# Shaping a nanobody against a Novosphingobium monooxygenase

How does a binder grip a surface that mixes oil with hydrogen-bonding groups? The site on this antibiotic biosynthesis monooxygenase from Novosphingobium sets glutamines among the hydrophobic side chains of a helix, next to a strand bearing both nonpolar and charged residues. A nanobody must cover the greasy parts without leaving polar groups stranded. All structures and binding effects here come from computer prediction, not from experiment.

Target sequence: MHPVFVTLELHFAPGTMETFLTQLPGILEETRRTDGFVAISAHRHHEDADRLILSEQWHSALAYQTYLQSRIVSGLFTDLSKLLVAEPRIDIWQPAHLTVTAPVD

Starting nanobody: QVQLVESGGGLVQAGASLRLSCAASGSFLPGAIAVMGWYRQAPGKQRELVAAILLDDGETNYADSVKGRFTISRDRAKNMVYLQMNSLKPEDTAVYYCNFVQTRGRFISSSWGQGTQVTVSS

Computed backbone of the complex, before any changes:
């Protein structure tokens, strides 16, 4: 079992990101209960108001890919694609085993 | 695109075993993360995951309803995936579909076979 970090980059059509963000908490209730899920966070692009990144941690690439396939089968991924101007970009990363944090006061 | 051909379905009695095979061919994306798996669909129900295997390292995942009875395996040299189904029950009756998913960056591809019928009589 090899933990992975996943980035999902989304580029929304004007005005559609808020539609997605309104739905996202409900979508993530199912995601958080999926075998192998660890964590997810969302970040808006600092300058481009229509760009969003989801940063995800999963216990394995298989767990993530199985989850992704379930969302394709359910039609959720197709529904998401209707809000975008480009196809989603998914990258799956393995640990490089280096973490550095600011000093503790 | 990847094409998938299933075989091995049939009619069996409860408690019997069956082995499904799936052959994959076509254009594989170098460097992509690829998963093969089996889904099933009974009449009037949604298609559900049965088992999946990560082709690179052989990690497997199973639906709770088949754990301990079904085993997925792969032959990387032949691009084959197998589902060994033991202790079959009438509720395992369904059309079984082979699935291939590959992802690399913006390229996301999901392919399905035509399906093979498994019928388990009581």
């Amino acid at each position: 079992m090899h933990p992975v970090f996943v980035t999902l980059e989304l580029h929304f059509a004007p005005g559609t990101m808020e539609t997605f963000l309104t739905q996202l908490p409900g979508i993530l209730e199912e995601t958080r209960r999926t075998d192998g899920f660890v964590a997810i966070s969302a970040h808006r692009h600092h300058e481009d108001a229509d760009r969003l990144i989801l940063s995800e941690q999963w216990h394995s690439a298989l767990a993530y890919q199985t989850y992704l396939q379930s969302r394709i089968v359910s039609g959720l991924f197709t529904d998401l694609s209707k809000l975008l101007v480009a196809e989603p970009r998914i990258d799956i990363w393995q640990p490089a085993h280096l973490t550095v944090t600011a000093p503790v006061d | 695109q990847v094409q998938l051909v299933e075989s091995g379905g049939g009619l069996v009695q409860a408690g019997a075993s069956l082995r499904l095979s799936c052959a994959a061919s076509g254009s594989f994306l170098p460097g992509a993360i690829a998963v093969m798996g089996w889904y099933r669909q009974a009449p009037g129900k949604q298609r559900e995951l049965v088992a999946a295997i990560l082709l690179d390292d052989g990690e497997t995942n199973y639906a709770d309803s088949v754990k301990g009875r079904f085993t997925i395996s792969r032959d990387r040299a032949k691009n084959m995936v197998y589902l060994q189904m033991n202790s079959l029950k009438p509720e395992d009756t369904a059309v079984y579909y082979c699935n291939f998913v590959q992802t690399r960056g913006r390229f996301i591809s999901s392919s399905w076979g035509q399906g093979t019928q498994v019928t388990v009589s009581s």

Numbering runs sequentially along each chain rather than following an antibody scheme. Each variant is built on and compared with the incumbent, the best design so far.

## I33L

Binder I33, in CDR1, rests against target Q65 and I92, and its backbone hydrogen-bonds to Q65. Does moving the side chain's branch point matter?

Prediction: Binding is improved, and this variant becomes the incumbent. L33 keeps those contacts and adds target A61. Branching farther from the backbone probably lets it cover this nonpolar patch more fully.

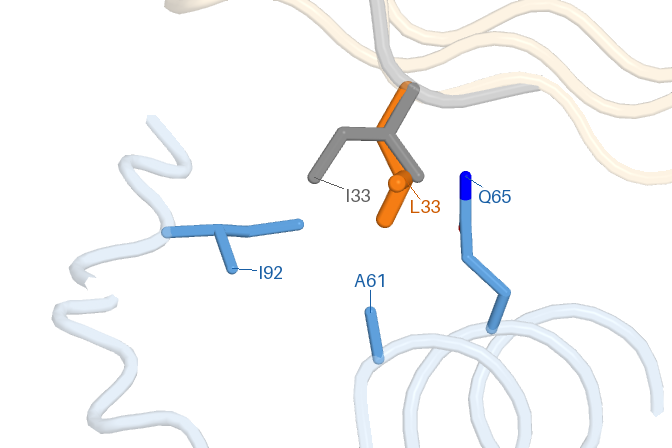
The I33L edit beside target A61, Q65 and I92, with the old side chain gray, the new one orange and target residues blue. Dashes in these pictures mark polar contacts in a single prediction; the description keeps to bonds found in a majority of the models.

## V35P and L54I

Binder V35 (CDR1) lies against target L62 and Q65, while L54 (CDR2) grazes A61 and L62. What follows from proline and isoleucine here?

Prediction: The variant underperforms badly in silico and is discarded. The model finds no reliable placement for it. Proline removes a backbone hydrogen-bond donor and may distort the fold, though L54I could share the blame.

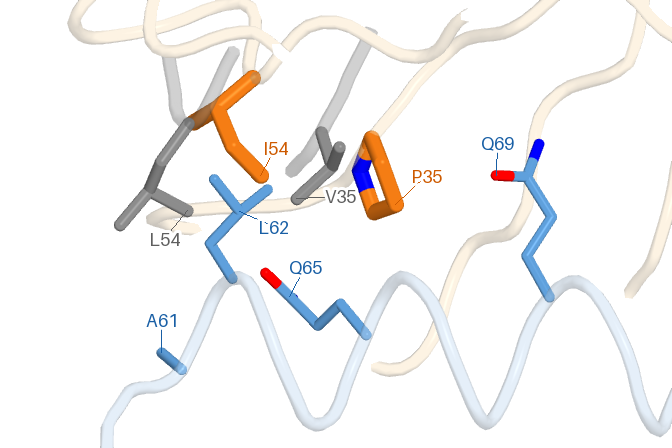
The V35P and L54I edits near target A61, L62, Q65 and Q69.

## N99L and R106Y

In the binder's CDR3, N99 touches target Q69. R106 hydrogen-bonds to the backbone of target E87 and leans on R89, a like charge. Do less polar residues help?

Prediction: Binding is reduced, so the incumbent stays. The variant's pose is uncertain, leaving no dependable contacts to explain the loss or assign it to either edit.

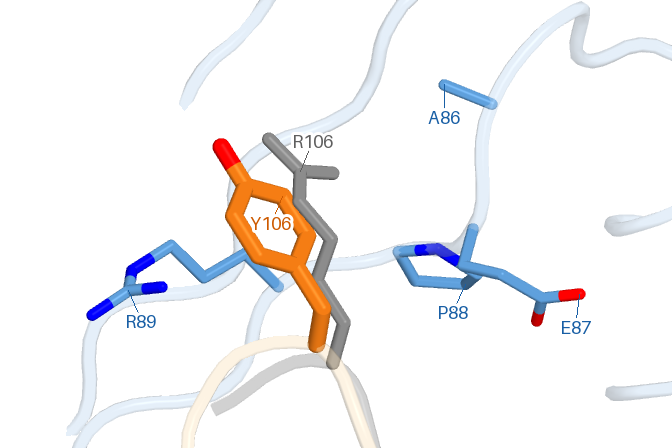
The R106Y edit beside target E87, P88 and R89.

## T60I and R106S

Binder T60 (CDR2) only brushes target L62, and R106 still sits by E87 and R89. What if the first turns nonpolar and the second small?

Prediction: Binding is essentially unchanged, and neither edit is kept. I60 stays marginal, and S106 scarcely reaches target E87, P88 and R89. Relief from charge repulsion may offset the lost hydrogen bond and packing.

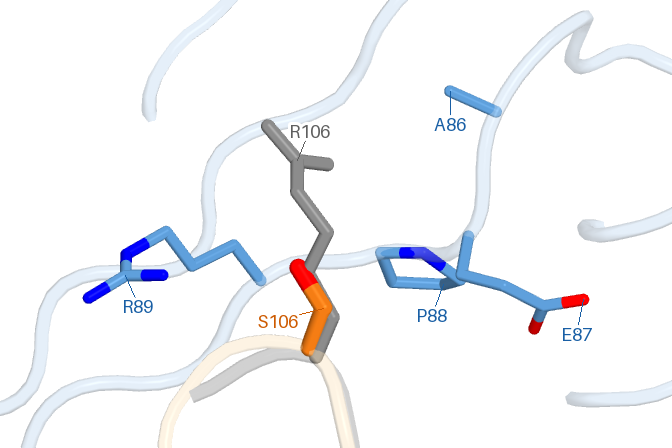
The R106S edit beside target E87, P88 and R89.

## V101L and R106I

Binder V101 (CDR3) contacts target Q65 and Q69, and R106 meets E87 and R89. How do leucine and isoleucine fare?

Prediction: The modelled interaction gets much stronger, making this the incumbent. L101 additionally reaches target L68, and I106 packs against E87 and R89, although binder T103 loses contact with target I90. Extra hydrophobic burial and the removal of a repulsive charge plausibly both contribute.

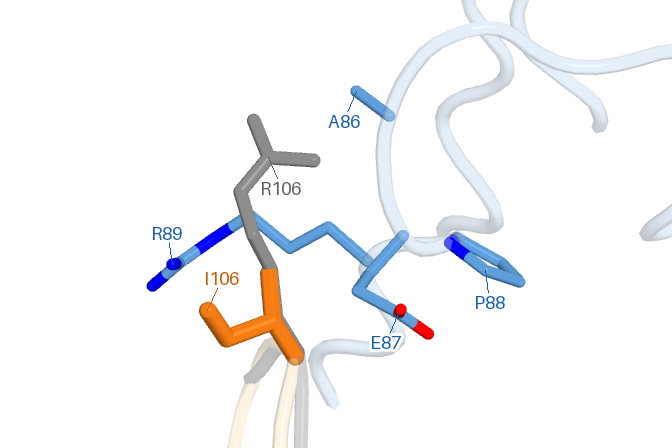
The R106I edit beside target E87, P88 and R89.

## V35A and T103N

Binder V35 touches target L62 and Q65, and T103 (CDR3) hydrogen-bonds to Q65. What comes of trimming one and giving the other an amide?

Prediction: The pair is computed to be favorable and is carried forward. A35 retains only Q65, N103 preserves the hydrogen bond, and binder L54 now settles against target A61. The surfaces may fit more closely, but either edit could be responsible.

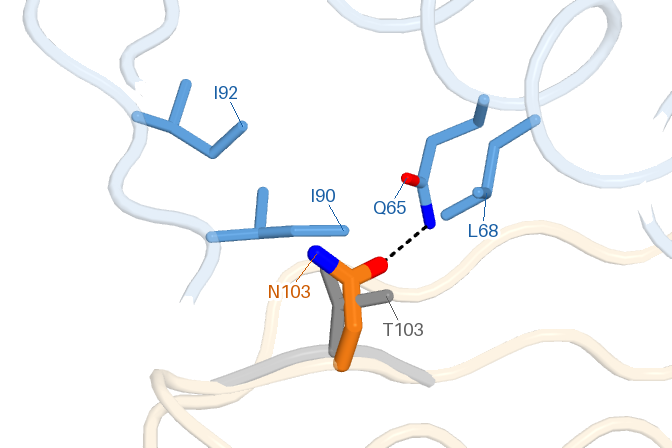
The T103N edit among target Q65, L68, I90 and I92.

## I106S and S110V

Binder I106 packs against target E87 and R89. S110 (CDR3) hydrogen-bonds to target Q69 and touches I72. Can the two positions trade polarity?

Prediction: The modelled interaction gets weaker, and both edits are dropped. Each new side chain makes only glancing contact, although binder L101 gains a backbone hydrogen bond to target Q65. Serine likely gives up useful packing, and valine has no polar group to offer Q69.

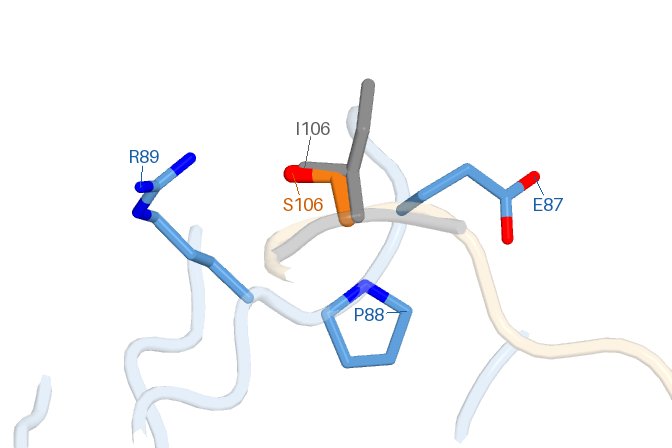
The I106S edit beside target E87, P88 and R89.

## N103S

Binder N103 hydrogen-bonds to target Q65. Can serine's hydroxyl do the same job?

Prediction: This single edit diminishes binding, so N103 remains. S103 hardly touches target Q65 or I92, and the bond disappears. Threonine also made this bond, so a hydroxyl can serve, but serine may be too small or mobile to hold it.

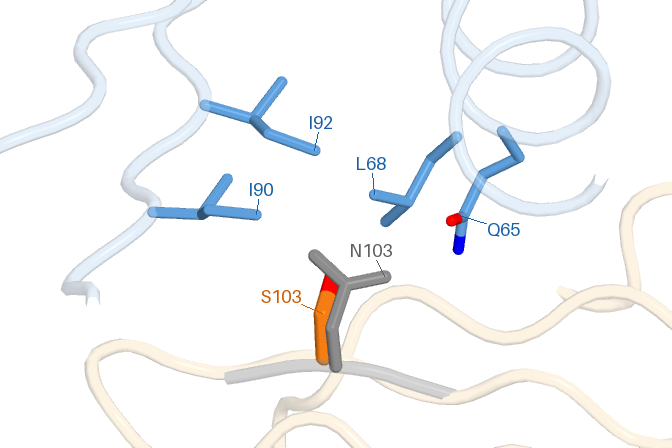
The N103S edit among target Q65, L68, I90 and I92.

## L33W and N99F

Binder L33 covers target A61, Q65 and I92, while N99 rests on Q69. What do aromatic rings bring?

Prediction: The variant roughly ties the incumbent, which stays. W33 keeps A61, I92 and the backbone bond to Q65, but trades packing on Q65 for target Q94. F99 still touches Q69, and binder Y39 contacts target V73. There appears to be room for rings, without net benefit.

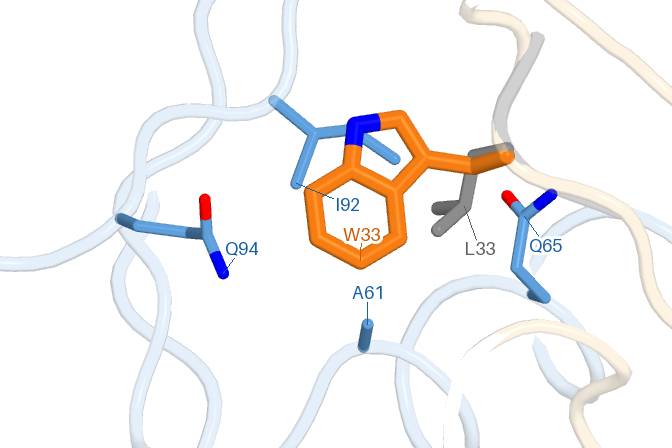
The L33W edit beside target A61, Q65, I92 and Q94.

## A34Q and S110D

Binder A34 (CDR1) skims target Q65, while S110 bonds to Q69 and touches I72. What happens with larger polar residues?

Prediction: The variant outperforms in silico and takes over as incumbent. D110 both hydrogen-bonds to and packs against Q69, and Q34 remains peripheral. Binder L101 gains a backbone bond to Q65, while L54 leaves target A61. A carboxylate is a strong acceptor for glutamine's amide, which may explain the gain, though Q34 could help indirectly.

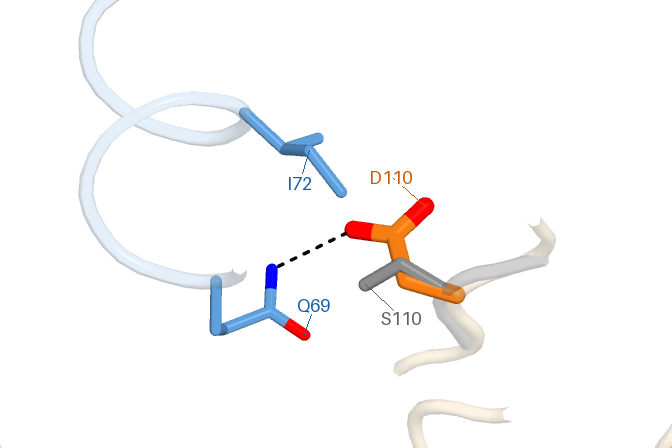
The S110D edit beside target Q69 and I72.

## L33N and A52I

Binder L33 sits on target A61, Q65 and I92, and A52 (CDR2) lightly touches L62 and T66. How does a polar 33 combine with a bulkier 52?

Prediction: The pair is computed to be strongly unfavorable and is rejected. N33 adds a hydrogen bond to Q65 but loses A61, and I52 presses on L62 and T66. Despite some new packing elsewhere, binder A35 loses target Q65, binder E59 its bond to target S60, and binder I108 its contact with target F77. These scattered losses suggest a shifted interface.

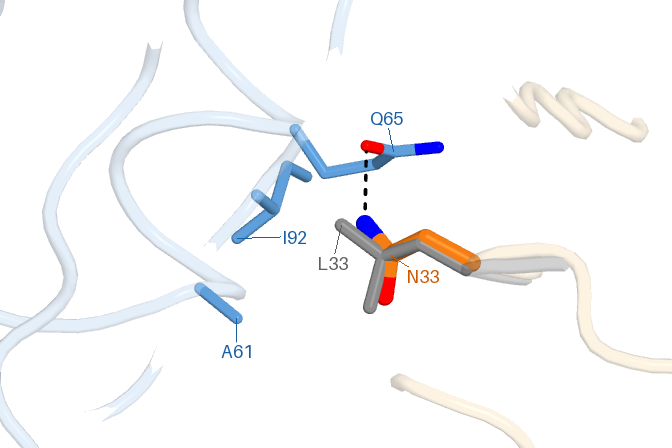
The L33N edit beside target A61, Q65 and I92.

## N99T

In the incumbent, binder N99 hydrogen-bonds to target Q69 and lies against it. Can threonine substitute?

Prediction: Binding is about the same, and N99 is retained. T99 keeps the bond without the packing. Binder Y39 and D110 pick up target V73 and I72 respectively, while binder L101 loses its bond to Q65 and W112 its contact with Q69. The changes seem to cancel.

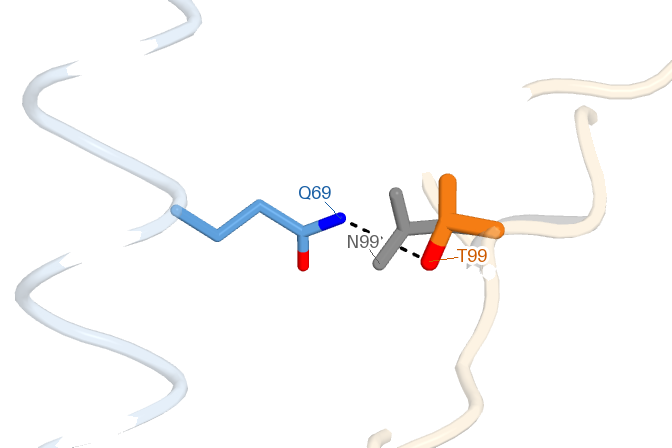
The N99T edit beside target Q69.

## D56S and I106Y

Binder D56 (CDR2) has no consistent target contact, and I106 lies on E87 and R89. Do serine and tyrosine shift the balance?

Prediction: The effect is neutral, and the incumbent stands. S56 also stays clear of the target, and Y106 covers the same two residues. Here a ring can apparently stand in for isoleucine.

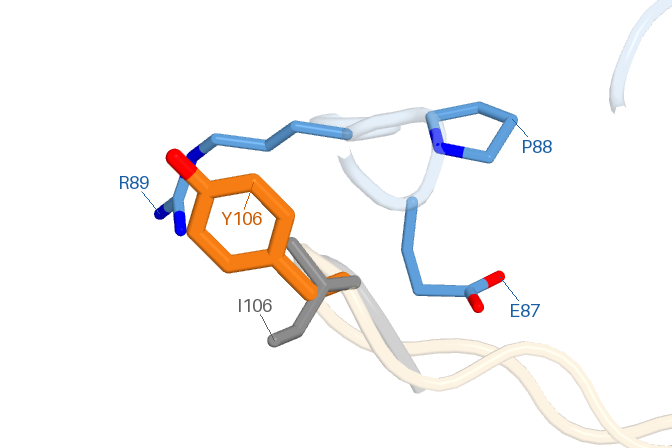
The I106Y edit beside target E87, P88 and R89.

## L101R and G105L

Binder L101 packs against target Q65, L68 and Q69, with a backbone bond to Q65. G105 (CDR3) pairs backbone to backbone with target I90. What do larger residues do?

Prediction: Binding is sharply reduced, and the edits are set aside. No trustworthy pose emerges. Arginine may bury a charge beside L68, or leucine may disrupt the close backbone pairing that glycine allows.

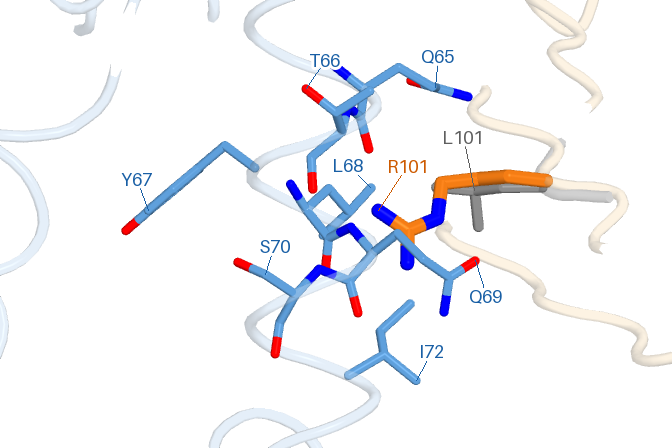
The L101R edit, laid onto the earlier design's pose, near target Q65, L68, Q69 and I72.

## N103G and I106L

Binder N103 bonds to target Q65, and I106 contacts E87 and R89. What if one loses its side chain and the other becomes its isomer?

Prediction: The modelled interaction gets far weaker, so the incumbent holds. The binder's position becomes uncertain. Glycine cannot make the side-chain bond and may loosen the loop, consistent with N103S, but I106L is not tested alone.

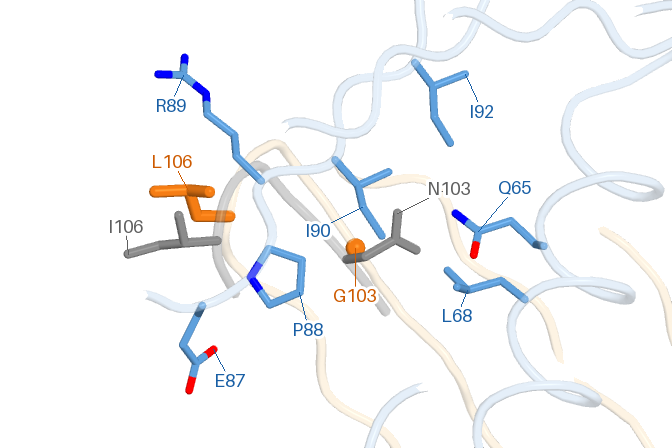
The N103G and I106L edits near target Q65, E87, R89 and I90.

## I53T

Binder I53 (CDR2) makes only faint contact with target L62. Does adding polarity matter?

Prediction: Binding is unchanged, and the edit is not adopted. T53 is equally distant, suggesting that this side chain contributes little to the interface.

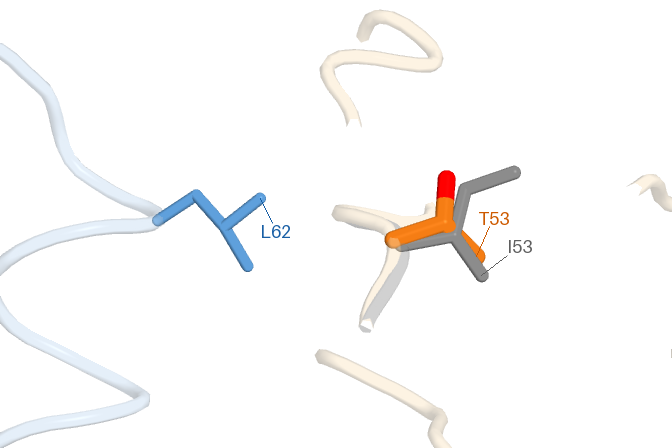
The I53T edit near target L62.

## A52P

Binder A52 just reaches target L62 and T66. How does proline behave here?

Prediction: The variant performs on a par with the incumbent, which keeps A52. P52 packs against L62, a contact that is perhaps too minor to matter or is offset by backbone strain.

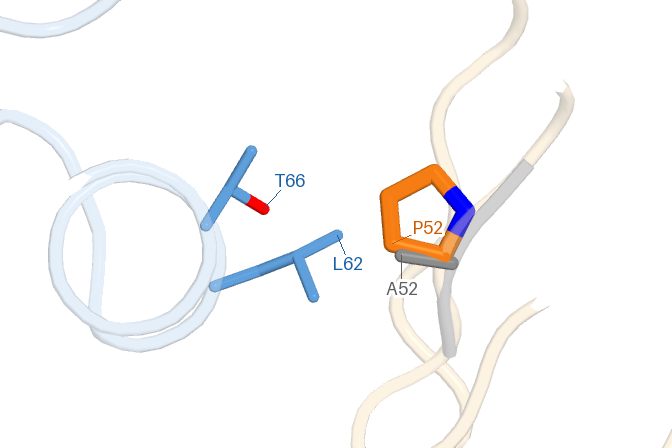
The A52P edit near target L62 and T66.

## L101V and Q102I

Binder L101 spans target Q65, L68 and Q69, while Q102 (CDR3) grazes Q65. What do two β-branched residues do?

Prediction: The variant falls far behind in silico and is not kept. It cannot be placed with confidence. Valine probably forfeits the reach to L68, but earlier designs dock with V101, so Q102I may also be disruptive.

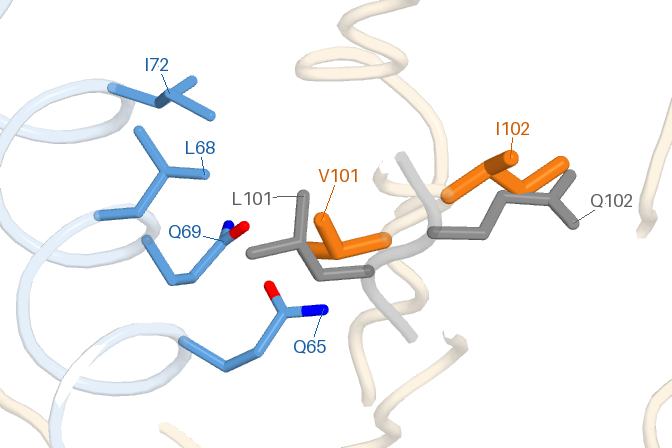
The L101V and Q102I edits near target Q65, L68, Q69 and I72.

## What this target wants

The best design carries I33L, A34Q, V35A, V101L, T103N, R106I and S110D. It has a confidently modelled interface and is predicted to bind far better than the start.

Final nanobody: QVQLVESGGGLVQAGASLRLSCAASGSFLPGALQAMGWYRQAPGKQRELVAAILLDDGETNYADSVKGRFTISRDRAKNMVYLQMNSLKPEDTAVYYCNFLQNRGIFISDSWGQGTQVTVSS

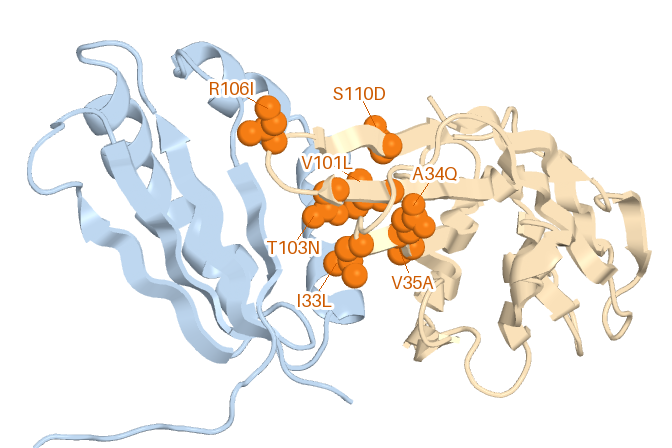
The final complex, with the target pale blue, the binder pale orange and side chains that differ from the start as orange spheres.

The predictions favor a binder that surrounds target Q65 and Q69 with hydrogen-bond partners and covers their nonpolar neighbors. Binder N103 and the backbones of 33 and 101 engage Q65, while D110 and a small polar residue at 99 engage Q69. Leucine suits binder position 33, over target A61 and I92, and position 101, reaching L68. At 106, an uncharged residue such as isoleucine or tyrosine suits the surface beside target R89. Unchanged supports include binder G105 pairing with target I90, I108 on F77 and I90, and E59 bonding to S60.

The predictions argue against shrinking binder 103 to serine. Less certainly, because these edits come in pairs, they disfavor proline at 35, a polar 33 with a bulky 52, a charged or shorter 101, glycine at 103, a side chain at 105, and loss of the polar group at 110. The substitutions tried at binder 53, 56 and 60 make little computed difference.